# Designing a nanobody against a bacterial DUF2442 protein

Our target is a bacterial DUF2442 domain-containing protein.

Target sequence: MKLQRFQNTGFTFSLLFADGKTILADLQPLIGAHISEQDLASARIDPDWGCLEFCNGAVDIDPVTLYRYAANRNEAYPPIHR

Starting nanobody, numbered sequentially along the chain: EVQLVESGGGLVQPGGSLRLSCAASGFTDSHYVIAWFRQAPGKEREGVSGIDTDTNIRYYADSVKGRFTISSDNAKNTVYLQMNSLRPEDTAVYYCARLRGPITSTLGVSDVEYWGKGTLVTVSS

In silico complex, binder last:
């Protein structure tokens, strides 16, 4: 599952995946401990792997993990924590 | 009690590949952050790659991005570093480490809570 396009306002992302689905998700519970609000401007897609990455590729998230997280935000799942 | 055991080091020619393993034991937490560091002769220990075993959020140093891939097999409590397109500059002792905190855009020795003993990787003709 690859990420094809995205748009974001802060931690709120609109995510288009290779299956044609667009999912609107708050990514703060997933990435907020890893990525500062300032770093969000560095968001991009790695063209080879289709992963969401930040900080010139230094930090990335697996697209299957991203898809699963975004789809589950419409269900009553607990947030990821430490 | 907490142990990190590296394996898979060895001698390889330039352009070759090698896969390092880090077997973790003695952890009480179900989620943890593992990273690889390396130290070349005469150099300071530097961060190479890291992974959050719960979220699969990953870190790569610029010098290895695109050549090295980190992954986790949580059923085996093992983290792997696949090293492709190896260069002589990759010659170092590679250390597995557990981090105190989350993956961020930097990876330094001050982030480390526990160190493994290291495994030697030599890239030479």
């Amino acid at each position: 599952m690859k990420l094809q396009r995205f748009q974001n306002t802060g931690f709120t992302f609109s995510l288009l995946f290779a299956d044609g689905k667009t999912i609107l998700a708050d990514l703060q519970p997933l990435i907020g401990a890893h990525i500062s609000e300032q770093d969000l401007a560095s968001a991009r897609i790695d063209p080879d792997w289709g992963c969401l990455e930040f900080c010139n590729g230094a930090v990335d998230i697996d697209p299957v993990t991203l898809y699963r997280y975004a789809a589950n935000r419409n269900e009553a799942y607990p947030p990821i924590h430490r | 009690e907490v142990q990190l055991v590296e394996s898979g080091g060895g001698l390889v020619q330039p352009g070759g590949s090698l896969r390092l393993s880090c077997a973790a034991s003695g952890f009480t937490d179900s989620h943890y952050v593992i990273a690889w560091f390396r130290q070349a002769p005469g150099k300071e220990r530097e961060g190479v790659s890291g992974i959050d075993t719960d979220t699969n959020i990953r870190y790569y140093a610029d010098s290895v991005k695109g050549r090295f891939t980190i992954s986790s097999d949580n059923a085996k409590n093992t983290v792997y570093l696949q090293m492709n397109s190896l260069r002589p500059e990759d010659t170092a002792v590679y250390y597995c480490a557990r981090l105190r905190g989350p993956i961020t855009s930097t990876l330094g020795v001050s982030d480390v809570e526990y160190w493994g003993k290291g495994t030697l990787v030599t890239v030479s003709s």

Every structure and binding outcome here comes from computer prediction, not from measurement.

## 1. I103A

We begin in the binder's CDR3 loop with I103A, and the result is a large predicted loss. In the starting design, our first baseline, I103 hydrogen-bonds through its backbone to target H34 and rests against target V59. With alanine, the nanobody has no reliable placement, which suggests that the larger hydrophobic side chain helps anchor the loop.

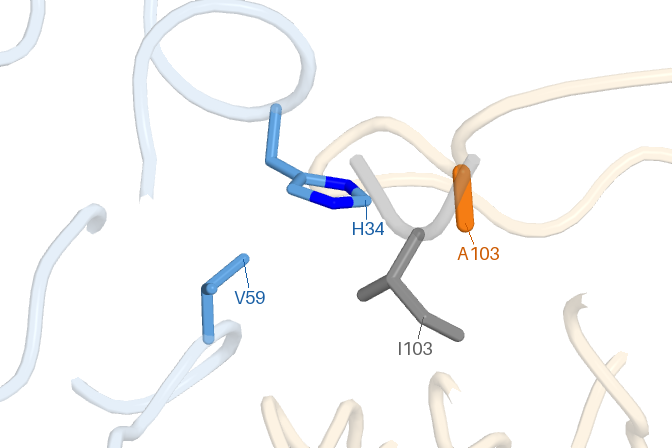
I103A beside target H34 and V59, with the old side chain in gray, the new one in orange and target residues in blue. Throughout, dashed lines are the polar contacts of just the one model drawn; the discussion ignores those that don't recur across predictions.

## 2. I103G

I103G comes out far behind in the prediction as well, with no dependable binding arrangement. Glycine leaves nothing to meet target V59, and its flexibility may also loosen the backbone that bonds to target H34.

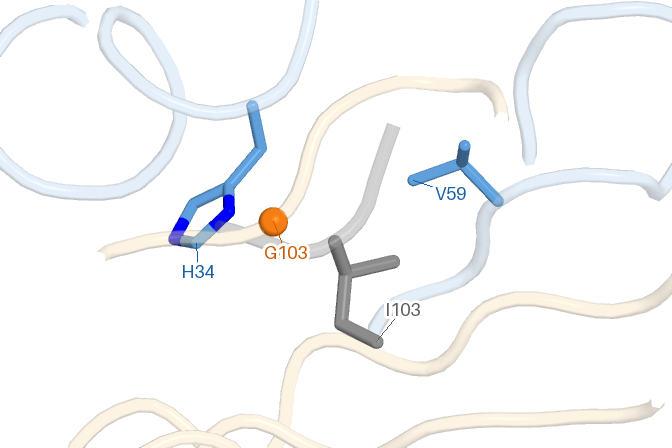
I103G with target H34 and V59.

## 3. R58N

Over in CDR2, R58N is predicted to weaken binding sharply. Binder R58 lies against target D60, holding it with both a backbone-to-backbone hydrogen bond and a salt bridge. Asparagine could in principle keep the backbone bond, yet the complex becomes uncertain, so arginine's charge and reach probably matter.

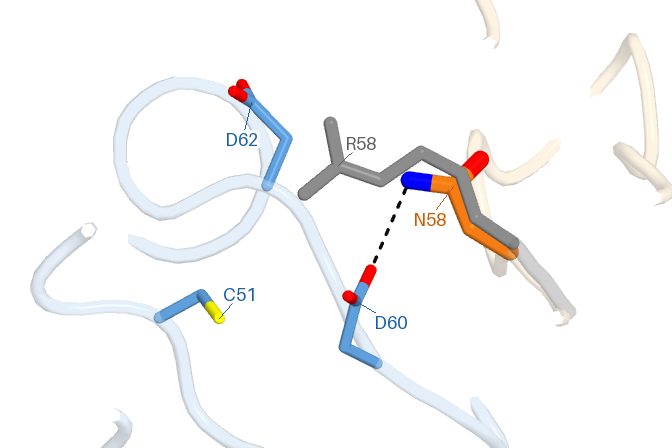
R58N near target C51, D60 and D62.

## 4. T104P

Back in CDR3, T104P gives a large predicted loss. Binder T104 only grazes target H34 and V59, so its contacts don't explain why the variant finds no clear placement. Perhaps proline's ring distorts the backbone next to binder I103.

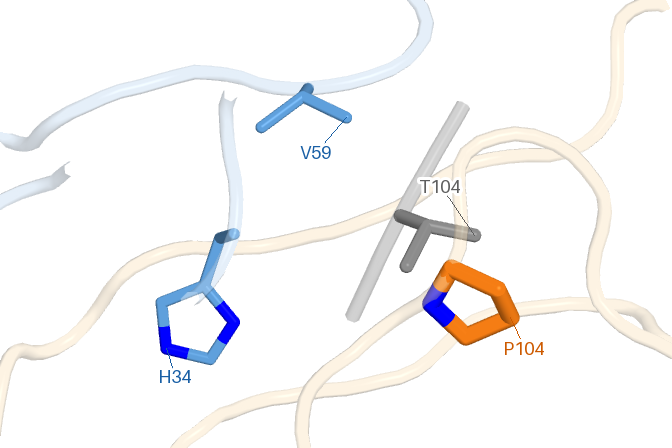
T104P alongside target H34 and V59.

## 5. N56Y/S105P

Now two substitutions arrive together, N56Y/S105P, and they bring a large predicted gain. In CDR3, S105 touches target C55, whereas proline reaches both C55 and V59. In CDR2, tyrosine 56 only brushes target D60, D62 and T65, much as asparagine does.

Proline's nonpolar ring plausibly suits that hydrophobic patch and steadies the loop, but we cannot divide the credit between the two substitutions. Both go into the new baseline.

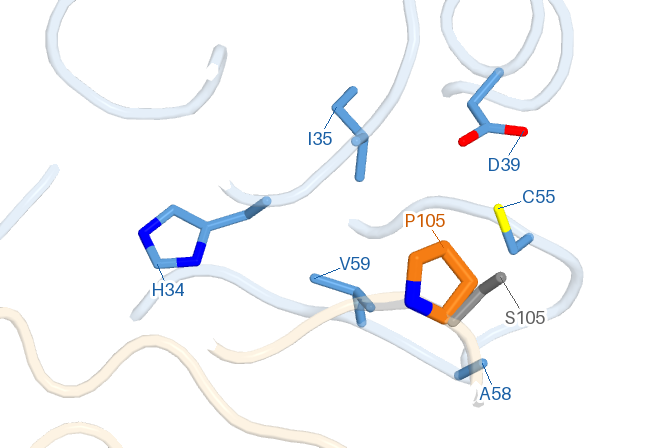
S105P among target H34, I35, D39, C55, A58 and V59.

## 6. D54L

D54L, in CDR2, comes out ahead in the prediction. The aspartate has no lasting contact with the target, while leucine settles against target Y77 and P78, whose rings offer a natural surface for a hydrophobic side chain.

Notice that CDR1 responds too. Binder H31 gains a hydrogen bond to the backbone of target P78, and binder H31 and V33 both meet target I80. Leucine seems to help engage the target's C-terminal tail, and we carry it forward.

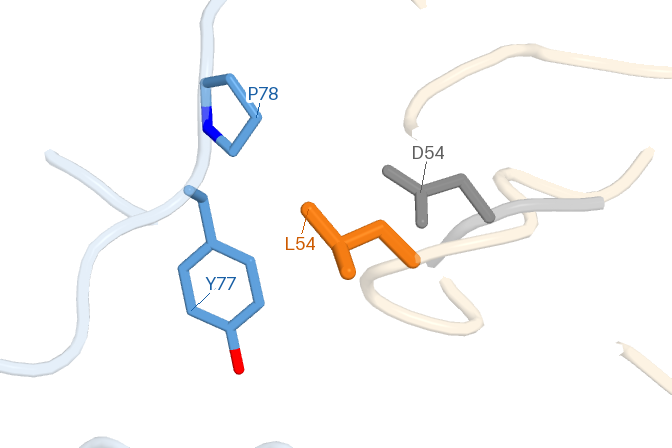
D54L with target Y77 and P78.

## 7. R58N/T104S

The pair R58N/T104S falls far behind in the prediction. In this baseline, binder R58 forms salt bridges with both target D60 and D62, while binder T104 skims target A33, H34 and V59. The variant yields no trustworthy complex. Losing arginine is the likely cause, since R58N alone is so costly in variant 3, and the effect of T104S remains unknown.

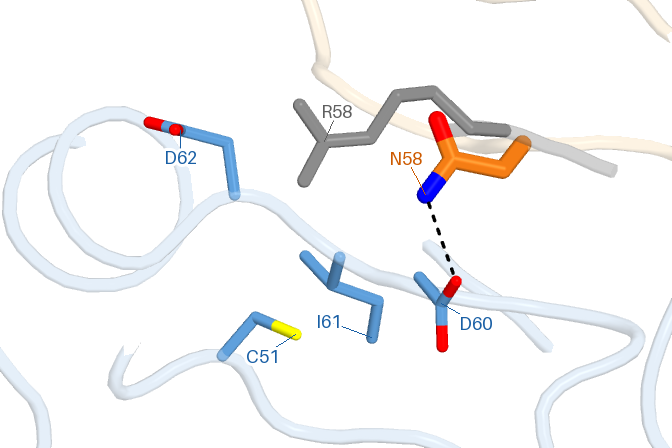
R58N beside target C51, D60, I61 and D62.

## 8. I103V

I103V trims a single carbon from the CDR3 side chain and is predicted to weaken binding. Valine keeps the backbone hydrogen bond to target H34 but loses the packing against target V59. The loss is milder than those with alanine or glycine, consistent with a side chain that has suitable chemistry and too little reach.

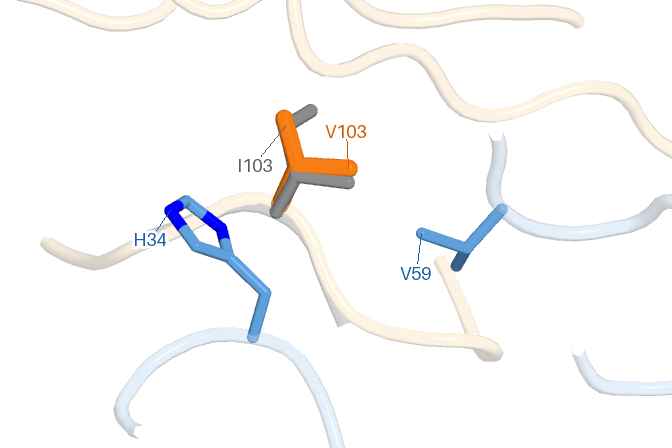
I103V next to target H34 and V59.

## 9. I103K

With I103K, the predicted loss is large. Lysine makes only glancing contact with target A33 and H34, giving up both the backbone bond and the packing on target V59. Its charge is probably unwelcome on that nonpolar surface.

The wider interface shifts as well. Binder D52 gains a hydrogen bond to target H34, and binder T55 meets target L30, but binder H31, V33 and L54 lose contacts with the target's tail.

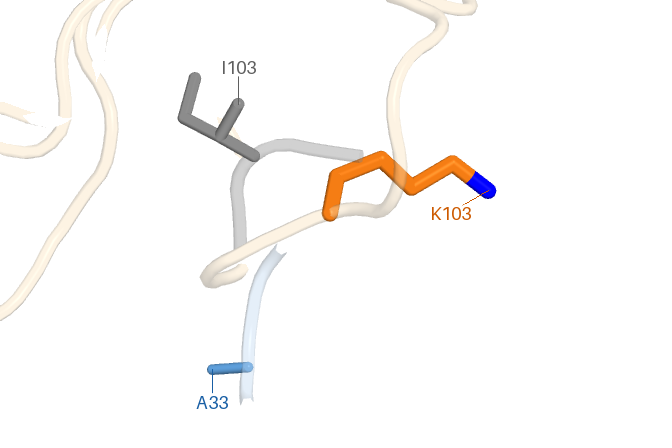
I103K near target A33, with the old binder laid onto the new pose.

## 10. T55L

T55L, in CDR2, is predicted to strengthen binding. Like threonine, leucine makes a backbone hydrogen bond to target T65 and leans on target Y77. The new contact appears next door, where binder Y56 forms a backbone-to-backbone hydrogen bond with target D62. Leucine may fit the aromatic ring better and help align the neighboring backbone. It joins the baseline.

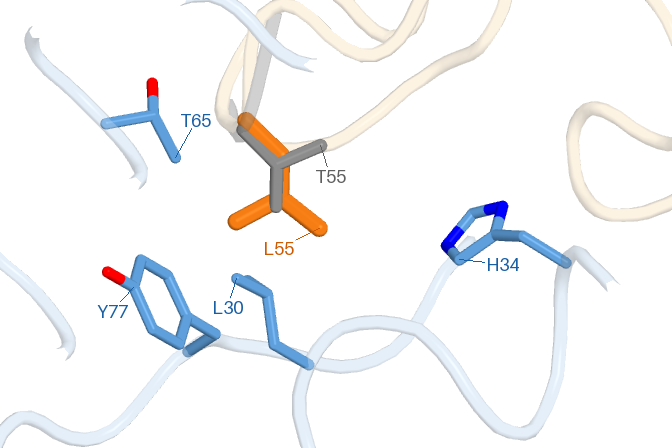
T55L among target L30, H34, T65 and Y77.

## 11. P105K

P105K, in CDR3, produces a large predicted loss. Lysine keeps contact with target C55 and even adds a salt bridge to target D39. However, it gives up target V59, and binder framework residue T69 comes away from target W49. The new charge pair apparently cannot replace proline's compact fit and rigidity.

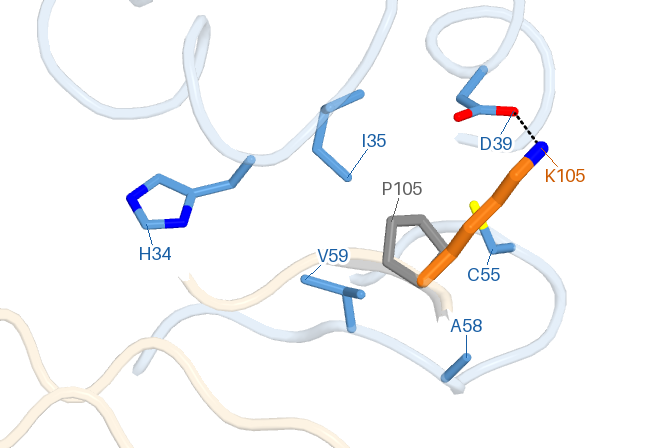
P105K with target residues including D39, C55 and V59.

## 12. Y32K

In CDR1, Y32K leaves predicted binding about the same. Tyrosine just brushes target H81, and lysine finds no steady partner. Packing also lapses between binder D29, H31 and L54 and target H81, I80 and P78, respectively, so some tail contacts seem dispensable. The baseline keeps Y32.

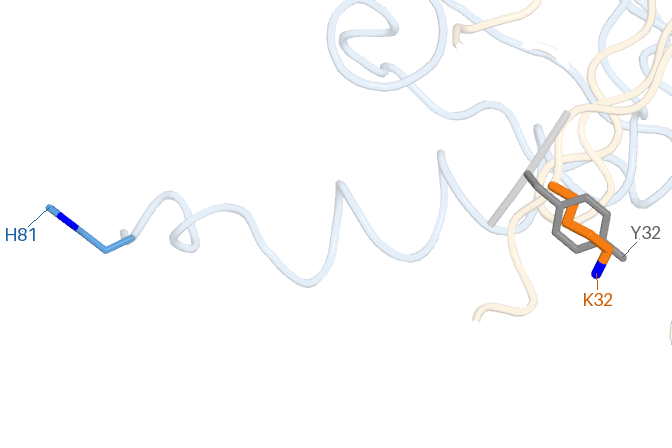
Y32K beside target H81.

## 13. P105W

P105W lands far behind the baseline in the prediction. Proline nestles against target C55 and V59, whereas the tryptophan variant cannot be placed with any certainty. Hydrophobicity alone appears insufficient here: the indole may be too bulky and, as with lysine, the backbone restraint is gone.

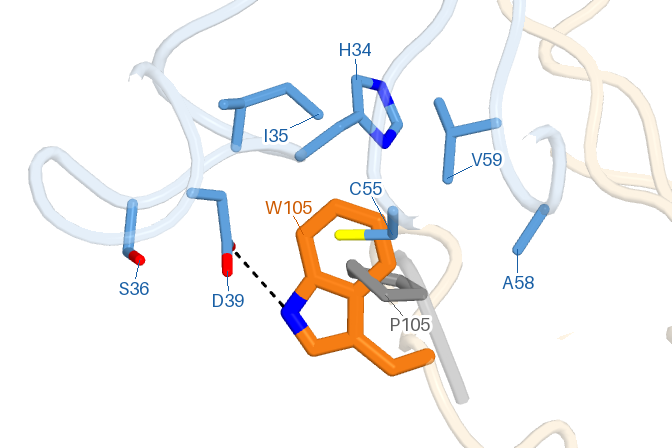
P105W with target residues including I35, S36, C55 and V59.

## 14. I103Y

I103Y is predicted to weaken binding greatly. Isoleucine's contacts with target H34 and V59 give way to a poorly defined complex. Taken with the smaller and charged replacements, this suggests a site that needs an aliphatic side chain of about isoleucine's size and shape.

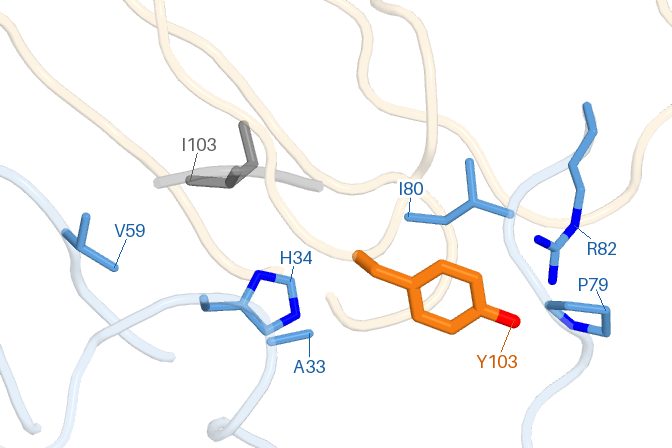
I103Y laid onto the earlier design's pose, with target A33, H34, V59, P79, I80 and R82.

## 15. Y32F/Y59W

Two aromatic swaps, Y32F/Y59W, add up to a large predicted loss. In the baseline, binder Y32 hardly meets target H81, while binder Y59 in CDR2 sits against target A58. The variant offers no reliable arrangement to inspect. Because position 32 tolerates lysine, we might suspect crowding by tryptophan, but neither substitution is tested alone.

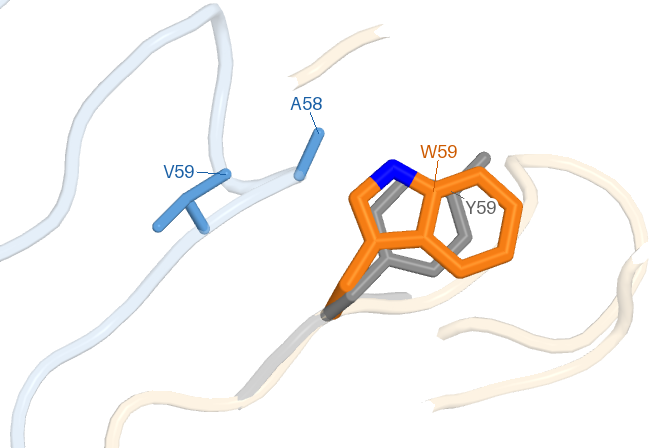
Y59W next to target A58 and V59.

## 16. E113S

E113S, in CDR3, comes out roughly level in the prediction. Glutamate's faint contact with target H81 disappears, as does the packing of binder D29 on target H81 and binder P102 on target I80. This edge of the interface again looks forgiving, and the baseline keeps E113.

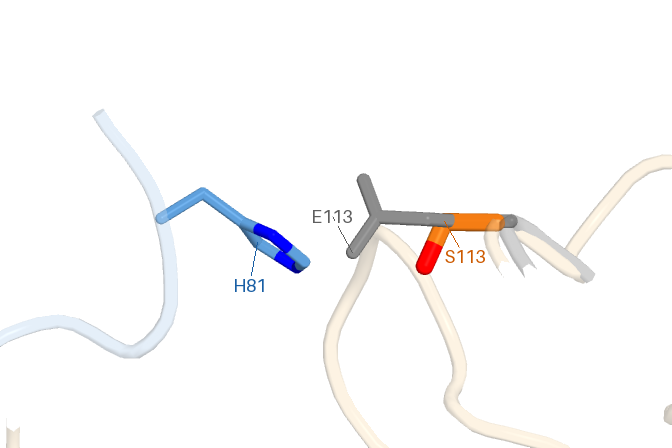
E113S near target H81.

## What this target wants from a binder

The best design overall is variant 10, which carries D54L/T55L/N56Y/S105P. It comes out far ahead of the start in the prediction, with a confidently modelled interface.

Final sequence: EVQLVESGGGLVQPGGSLRLSCAASGFTDSHYVIAWFRQAPGKEREGVSGIDTLLYIRYYADSVKGRFTISSDNAKNTVYLQMNSLRPEDTAVYYCARLRGPITPTLGVSDVEYWGKGTLVTVSS

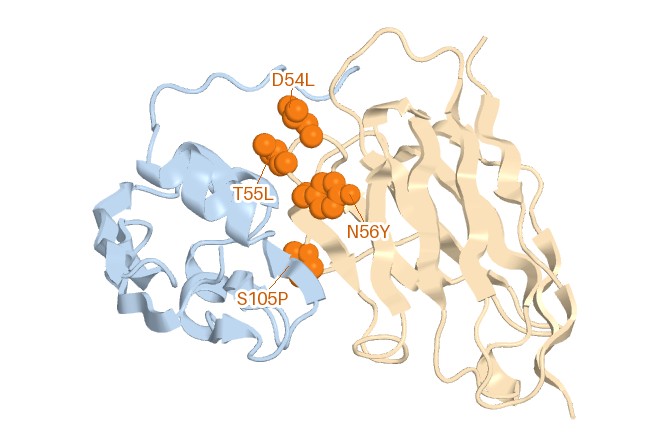
The whole final complex, with the target in pale blue, the binder in pale orange and side chains that differ from the start as orange spheres.

So what do the predictions favor? First, they favor backbone pairing along CDR2 and the adjoining framework, where binder Y56, R58 and Y60 hydrogen-bond to target D62, D60 and A58, respectively. Positive side chains complement this acidic surface, with binder R58 bridging to target D60 and D62, and binder K65 to target E53.

Second, they favor a close nonpolar fit between CDR3 and the patch around target V59. Isoleucine leads every alternative tried at binder position 103. Proline at 105, which arrives together with tyrosine at 56, does far better than lysine or tryptophan.

Third, they favor leucines at binder positions 54 and 55, facing target P78 and Y77. Farther along that tail, near target H81, binder positions 32 and 113 each tolerate a substitution without a predicted gain.

Finally, the predictions argue against shrinking or charging binder I103 or making it aromatic, trading R58 for a short neutral residue, putting proline at 104, and placing long or bulky side chains at 105. Tryptophan at 59 is also suspect, though on weaker evidence.